The target is endonuclease V from Mycobacteriales.

Target sequence: MDSAYDESGAVVAAVVVLDLDTMATVDTAVARGTTRFPYVPGLLAFRELPTTLAALERLETTPDLLVCDGQGIAHPRRFGLACHLGVLTGLPSIGVAKTVWGRCDEPDAARGSVSDITVDGEVVGRALRTQPGIKPVYVSVGHRISLDTACAQVLALAPKYRQPETTRRADHLCRTLLRDSVSRG

Starting minibinder: DEEVIKELAQILKKLETTDDPKEFQKQFRKLRRLIKKYKKKDKEIYYMALAVIAYAMHLAEQKGIKLRF

Predicted starting complex, target first:
């Protein structure tokens, strides 16, 4: 899953469903909206959630697992975007963030290396080295999944690039739709 | 419109700060009413209210508050 903003302040959200065994795209959905919720640090998920939920409702298939571009429990409120989506859908969910929230040592350079993310002595996530020597991703549980399983799934979804393929393909779909909009307008 | 979005933000703030189960339950009831009111009226506000209620359920669990629906 991924969302993008255009320069006008509009929001586009894209959901891409992959078959993990084949890595094939089996479904997609998109939605457009606006960021009407006020900007509050730590509540940024509320600005994206309406559009993301609209996209999820347009899916023709039911995914087994949500992999979200955003935080799970490794979040200032212990309740990030992935947590919201997991609770609302009832599906297992994983947050994969680009930056860390919490205390975390640098993981080793080898693919698959991890380092715990802690807040107040509690493990809330892991920095995961998806590609050798490339900045890690920051994985945390959203809903109904163990942290060990979450890291294994994210690693499997990132065989070639830093970001999981679900995020990469959703981003590409968002960019393609923005380009098509301009062409038609 | 924006007044409802401000109301949602205020409900969220009260849910975060209160330790009184009666006040928490009061705010939760307000959320449920907003969800019903906007479900077919404004999808964006409806989804915002759903996002707030998901977080409210999390907060209730953390605070040890038993919710009545």
């Amino acid at each position: 899953m991924d969302s993008a903003y255009d320069e006008s302040g509009a929001v586009v959200a894209a959901v891409v469903v992959l078959d993990l065994d084949t890595m094939a795209t089996v479904d997609t959905a998109v939605a457009r909206g606006t960021t009407r919720f006020p900007y509050v640090p730590g509540l940024l998920a509320f600005r994206e959630l309406p559009t993301t939920l609209a996209a999820l409702e347009r899916l023709e298939t039911t995914p087994d697992l949500l992999v979200c571009d955003g935080q799970g429990i490794a979040h200032p409120r212990r309740f990030g975007l992935a947590c919201h989506l997991g609770v609302l859908t009832g599906l297992p969910s994983i947050g994969v963030a680009k930056t860390v929230w919490g205390r975390c040592d640098e993981p080793d350079a080898a693919r698959g290396s991890v380092s715990d993310i802690t807040v107040d002595g509690e493990v809330v996530g892991r920095a995961l080295r998806t590609q050798p020597g490339i900045k890690p991703v920051y994985v945390s549980v959203g809903h109904r999944i163990s942290l060990d399983t979450a890291c294994a799934q994210v690693l499997a979804l990132a065989p070639k690039y830093r970001q999981p393929e679900t995020t990469r393909r959703a981003d590409h779909l968002c960019r393609t739709l923005l380009r098509d909009s301009v062409s038609r307008g | 419109d924006e007044e409802v979005i401000k109301e949602l933000a205020q409900i969220l703030k009260k849910l975060e700060t209160t330790d009184d189960p009666k006040e928490f339950q009061k705010q939760f009831r307000k959320l449920r009413r907003l969800i019903k009111k906007y479900k077919k009226k404004d999808k964006e506000i409806y989804y915002m209210a759903l996002a707030v209620i998901a977080y409210a359920m999390h907060l209730a669990e953390q605070k040890g508050i038993k919710l009545r629906f």

All structures and outcomes here are computed predictions, not laboratory measurements.

## Mutant 1

If I45Q+M48I+A51P is made, binding is likely to be poorer. In the starting design, our template, all three positions lie in helix 3. Ile45 touches the target's Arg36, and Met48 its Arg36, Phe37 and Pro50. Ala51 meets target Phe46 and Leu49 and makes a backbone hydrogen bond to His84. The mutant cannot be placed reliably; proline may distort the helix.

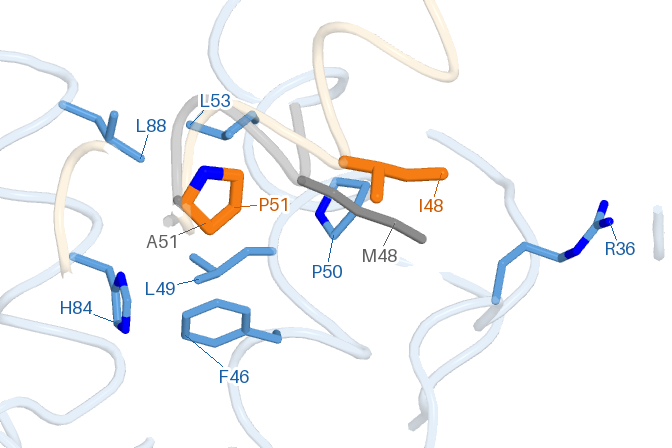
A51P and M48I near target Arg36, Phe46, Pro50 and His84, with old side chains gray, new ones orange and target residues blue. Only one of the repeated predictions is pictured each time, with dashes for its possible hydrogen bonds; the description keeps to bonds found in a majority of the models.

## Mutant 2

Relative to the template, E44Q+Y47K+A54F makes the predicted interaction weaker. Neutral Gln44 loses glutamate's salt bridge to target Arg36. Lys47 pairs with target Glu57 but covers less of that helix than tyrosine. Phe54 keeps alanine's contacts with target Val87 and Leu88 yet loses Phe79, suggesting that the ring fits awkwardly.

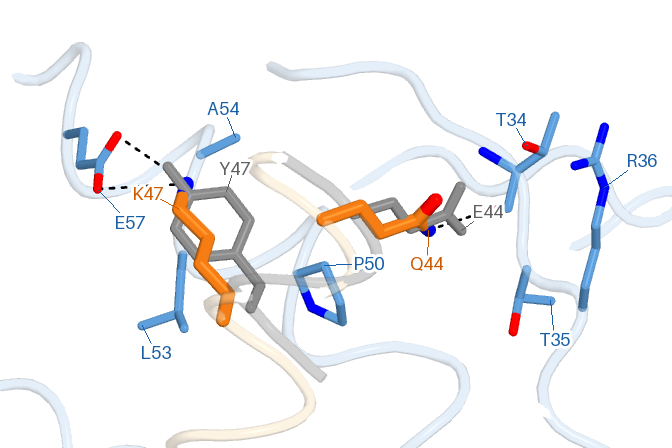
Y47K and E44Q near target Thr34, Arg36, Pro50 and Glu57.

## Mutant 3

For E16V+Y47K, the expected consequence for complex formation is a loss. Valine cannot make the salt bridge from Glu16, in helix 1, to target Arg77, and lysine again replaces the broad Tyr47 ring. The binder's position becomes uncertain, and either edit could be responsible.

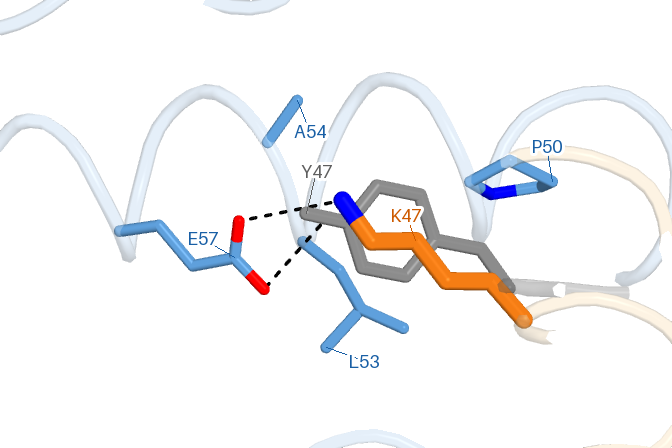
Y47K near target Pro50, Leu53, Ala54 and Glu57.

## Mutant 4

L50F+A51E+A54V leaves a much weaker binder in the prediction. The template's Leu50, Ala51 and Ala54 face a hydrophobic patch that includes target Phe46, Leu49, Val87 and Leu88. No dependable arrangement emerges, plausibly because all three side chains grow and one brings charge into nonpolar surroundings.

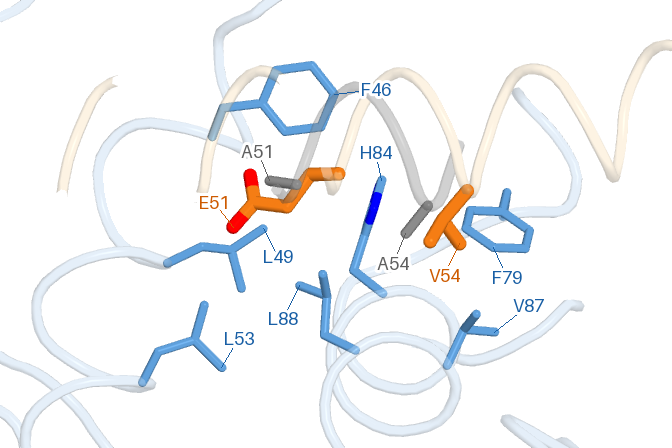
A51E and A54V near target Phe46, Leu49, Phe79, Val87 and Leu88.

## Mutant 5

K43E+A54L versus the template gives the template a large predicted advantage. The binder's Lys43 forms a salt bridge with target Glu57, which glutamate would repel. Leucine may also crowd target Phe79, Val87 and Leu88. With the complex poorly defined, both explanations remain inferences.

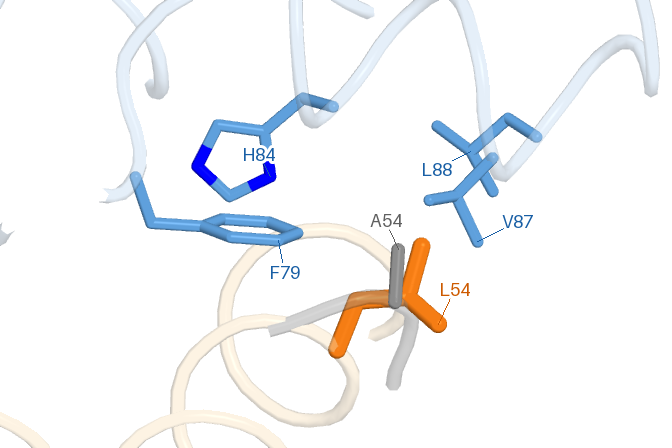
A54L near target Phe79, His84, Val87 and Leu88.

## Mutant 6

Applied to this binder, M48T is predicted to be beneficial. Threonine keeps only the target Phe37 contact, giving up Arg36 and Pro50. The binder's Glu44 gains a contact with target Thr35 and a hydrogen bond to the Arg36 backbone, although Lys43 loses its salt bridge and Ile45 loosens. The small side chain may let helix 3 settle against this target loop. This mutant becomes the template.

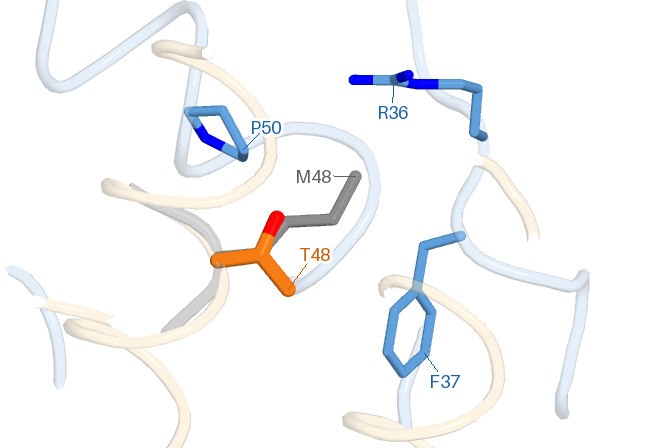
M48T near target Arg36, Phe37 and Pro50.

## Mutant 7

If D1R+L12G+H58Y is made, binding is likely to be far poorer. Asp1 only grazes target Arg36, while Leu12 rests against target Leu43 and Phe46, and His58 against Arg78 and Phe79. The mutant has no trustworthy placement. Glycine is a reasonable suspect, since it removes a hydrophobic side chain and destabilizes helices.

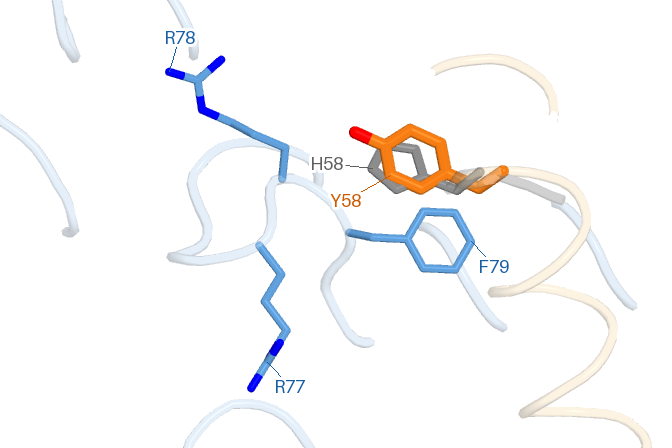
H58Y near target Arg77, Arg78 and Phe79.

## Mutant 8

Relative to the template, Y47R+H58F makes the predicted interaction stronger. Arg47 turns tyrosine's hydrogen bond to target Glu57 into a salt bridge and still lies along target Pro50, Leu53 and Ala54, the last of which lysine misses in mutant 2. Phe58 offers target Arg78 and Phe79 a less polar ring than histidine. Either edit may supply the gain, and both enter the template.

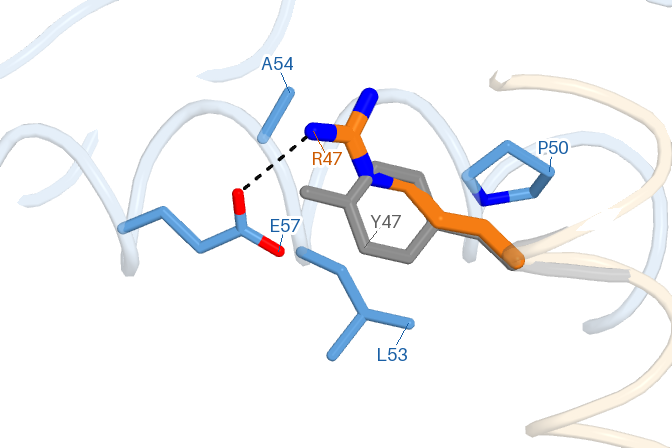
Y47R near target Pro50, Leu53, Ala54 and Glu57.

## Mutant 9

For L50Q+Y55E, the expected consequence for complex formation is a large loss. The binder's Leu50 covers target Leu88, and its Tyr55 lies against Phe46, Arg77 and Phe79. Polar replacements probably suit these largely hydrophobic surfaces badly, and no clear binding arrangement remains.

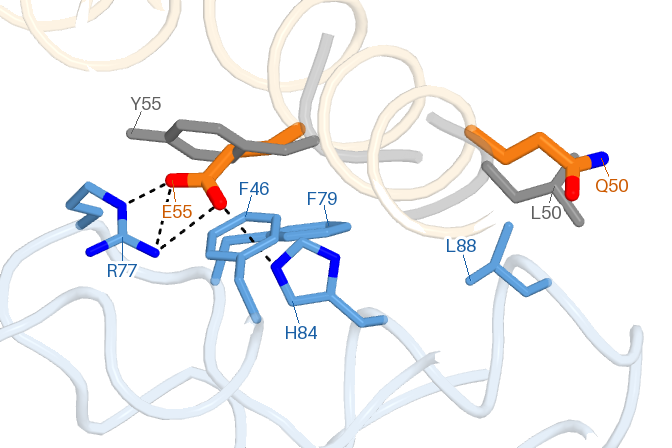
Y55E and L50Q near target Phe46, Arg77, Phe79 and Leu88.

## Mutant 10

L12P+E44Q+F58W leaves a much weaker binder in the prediction. Pro12 and Trp58 keep their predecessors' partners, though proline may strain helix 1. Gln44 hydrogen-bonds to the target backbone but forfeits the Arg36 salt bridge. The binder's Leu50, Ala51 and Ala54 also lose links to target Leu88, His84 and Phe79, respectively, suggesting that helix 3 shifts.

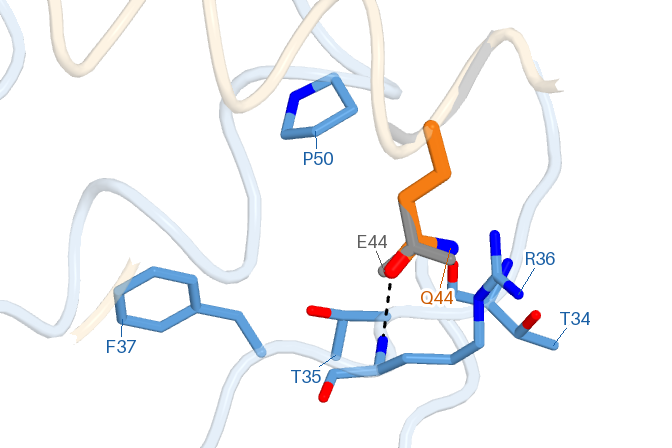
E44Q near target Thr34, Thr35, Arg36 and Pro50.

## Mutant 11

I5Y versus the template gives the template the predicted advantage. In helix 1, tyrosine keeps isoleucine's contacts with target Arg36 and Phe37 and adds a hydrogen bond to Arg36. However, the binder's Glu44 loses target Thr35, and its Leu50 loses Leu88. The larger ring may unseat the binder, costing more than the new bond provides.

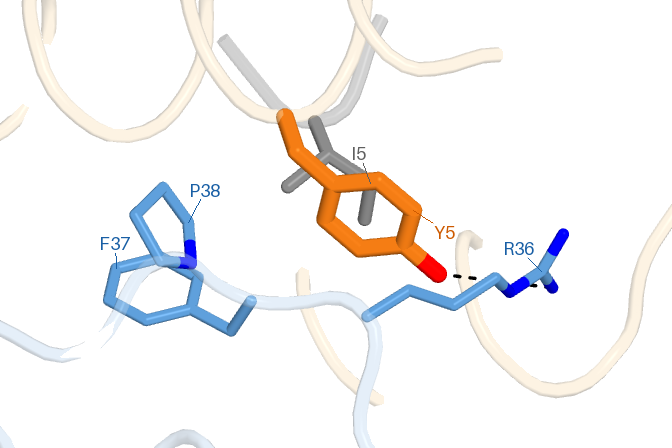
I5Y near target Arg36, Phe37 and Pro38.

## Mutant 12

Applied to this binder, I45V+Y55S is predicted to be detrimental. Position 45 only brushes target Arg36 with either side chain. Ser55 hydrogen-bonds to target His84 but abandons tyrosine's contacts with Phe46, Arg77 and Phe79, making the missing ring the likelier cause.

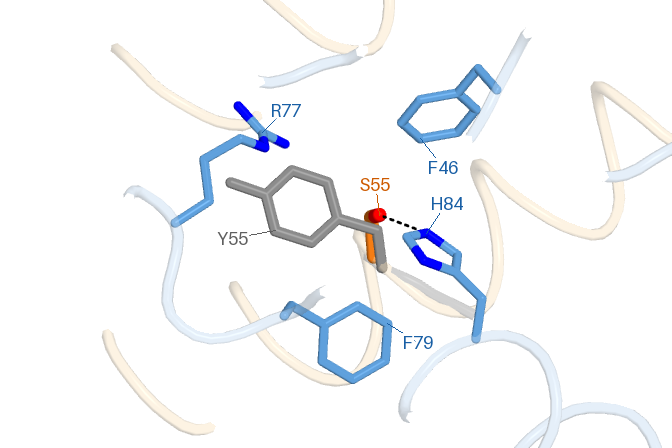
Y55S near target Phe46, Arg77, Phe79 and His84.

## Mutant 13

If T48Y+F58Y is made, binding is likely to be poorer. Tyr48 adds a contact with target Phe46, and Tyr58 a hydrogen bond to the target's Arg77 backbone. Meanwhile, the binder's Glu44 loses its packing against target Thr35 and Arg36 and its hydrogen bond to the Arg36 backbone. Bulk at position 48 may undo what threonine allows.

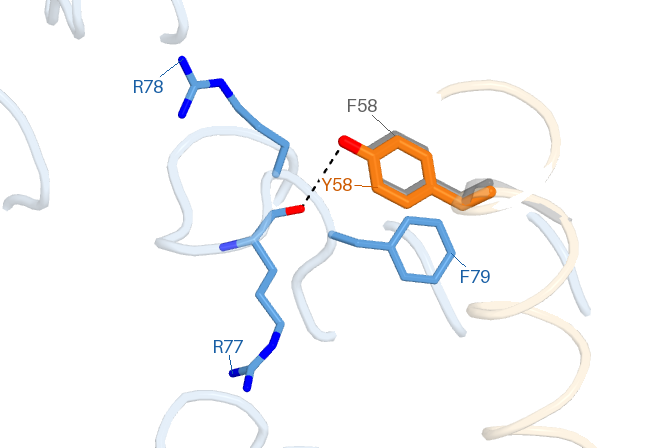
F58Y near target Arg77, Arg78 and Phe79.

## Mutant 14

Relative to the template, A9K+E44D+V52L makes the predicted interaction weaker. Lys9 adds a contact with target Pro38, and Leu52 keeps valine's contact with Phe46. Asp44 retains the salt bridge to target Arg36 but seems too short to reach Thr35, Pro50 or the Arg36 backbone. The binder's Ile5 also loses target Arg36 and Phe37.

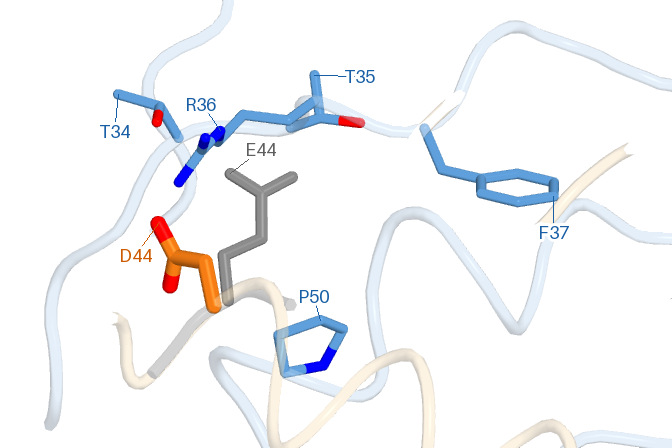
E44D near target Thr35, Arg36 and Pro50.

## Mutant 15

For A9L+K13M+M57L, the expected consequence for complex formation is a gain. Where Ala9 rests against target Phe37, Leu9 skims Phe37, Pro38 and Leu43. Positions 13 and 57, previously without steady contacts, now lightly touch target Leu43 and Val87, respectively. A more hydrophobic rim may help, but such faint contacts do not explain the result well. All three edits join the template.

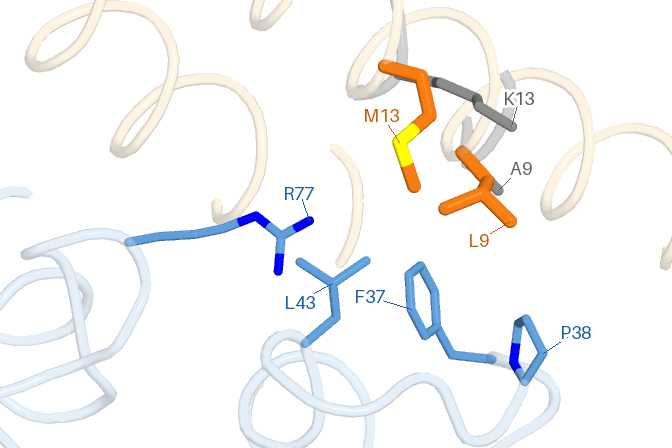
A9L and K13M near target Phe37, Pro38, Leu43 and Arg77.

## Mutant 16

D1Q+T17A leaves about an equally good binder in the prediction. Gln1, like aspartate, only grazes target Arg36, and position 17 makes no lasting target contact before or after. The template stays as it is.

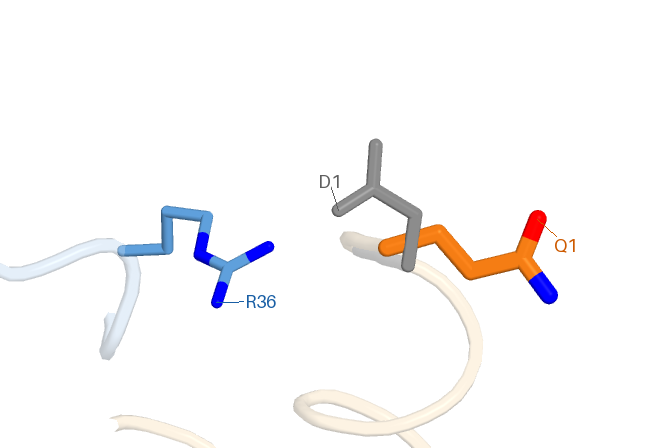
D1Q near target Arg36.

## What the target wants

The best design is mutant 15, which carries A9L+K13M+Y47R+M48T+M57L+H58F. Its interface is modelled with confidence, and it is predicted to bind far better than the starting design.

Final sequence: DEEVIKELLQILMKLETTDDPKEFQKQFRKLRRLIKKYKKKDKEIYRTALAVIAYALFLAEQKGIKLRF

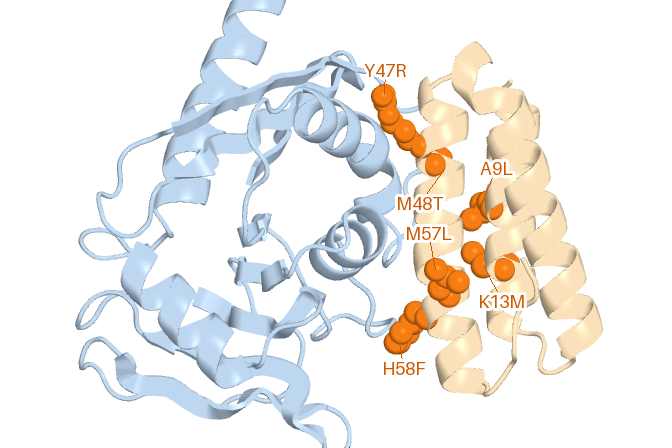
The final complex, with the target pale blue, the binder pale orange and side chains that differ from the start as orange spheres.

The predictions favor a binder whose helix 3 lies close against the target's hydrophobic patch. Small Ala51 and Ala54 sit at the center, with nonpolar Leu50 and Val52 beside them. Aromatic Tyr55 and Phe58 cover the target's Arg77 to Phe79 loop, and compact Thr48 meets its Phe37. From helix 1, Ile5 meets target Arg36 and Phe37, and Leu12 meets Leu43 and Phe46. Nonpolar side chains at binder positions 9, 13 and 57 are favored as a group.

Around this core, the predictions favor complementary charges with enough reach: the binder's Asp42 and Glu44 for target Arg36, Glu16 for target Arg77, and Arg47 for target Glu57.

They disfavor enlarging binder positions 51 or 54, placing tyrosine at 5 or 48, removing the ring at 55, shortening or neutralizing Glu44, and putting proline or glycine in the contacting helices. Apart from I5Y, these warnings rest on combined edits, so the individual blame is uncertain. An added hydrogen bond is no guarantee of better predicted binding when it comes at the expense of existing packing.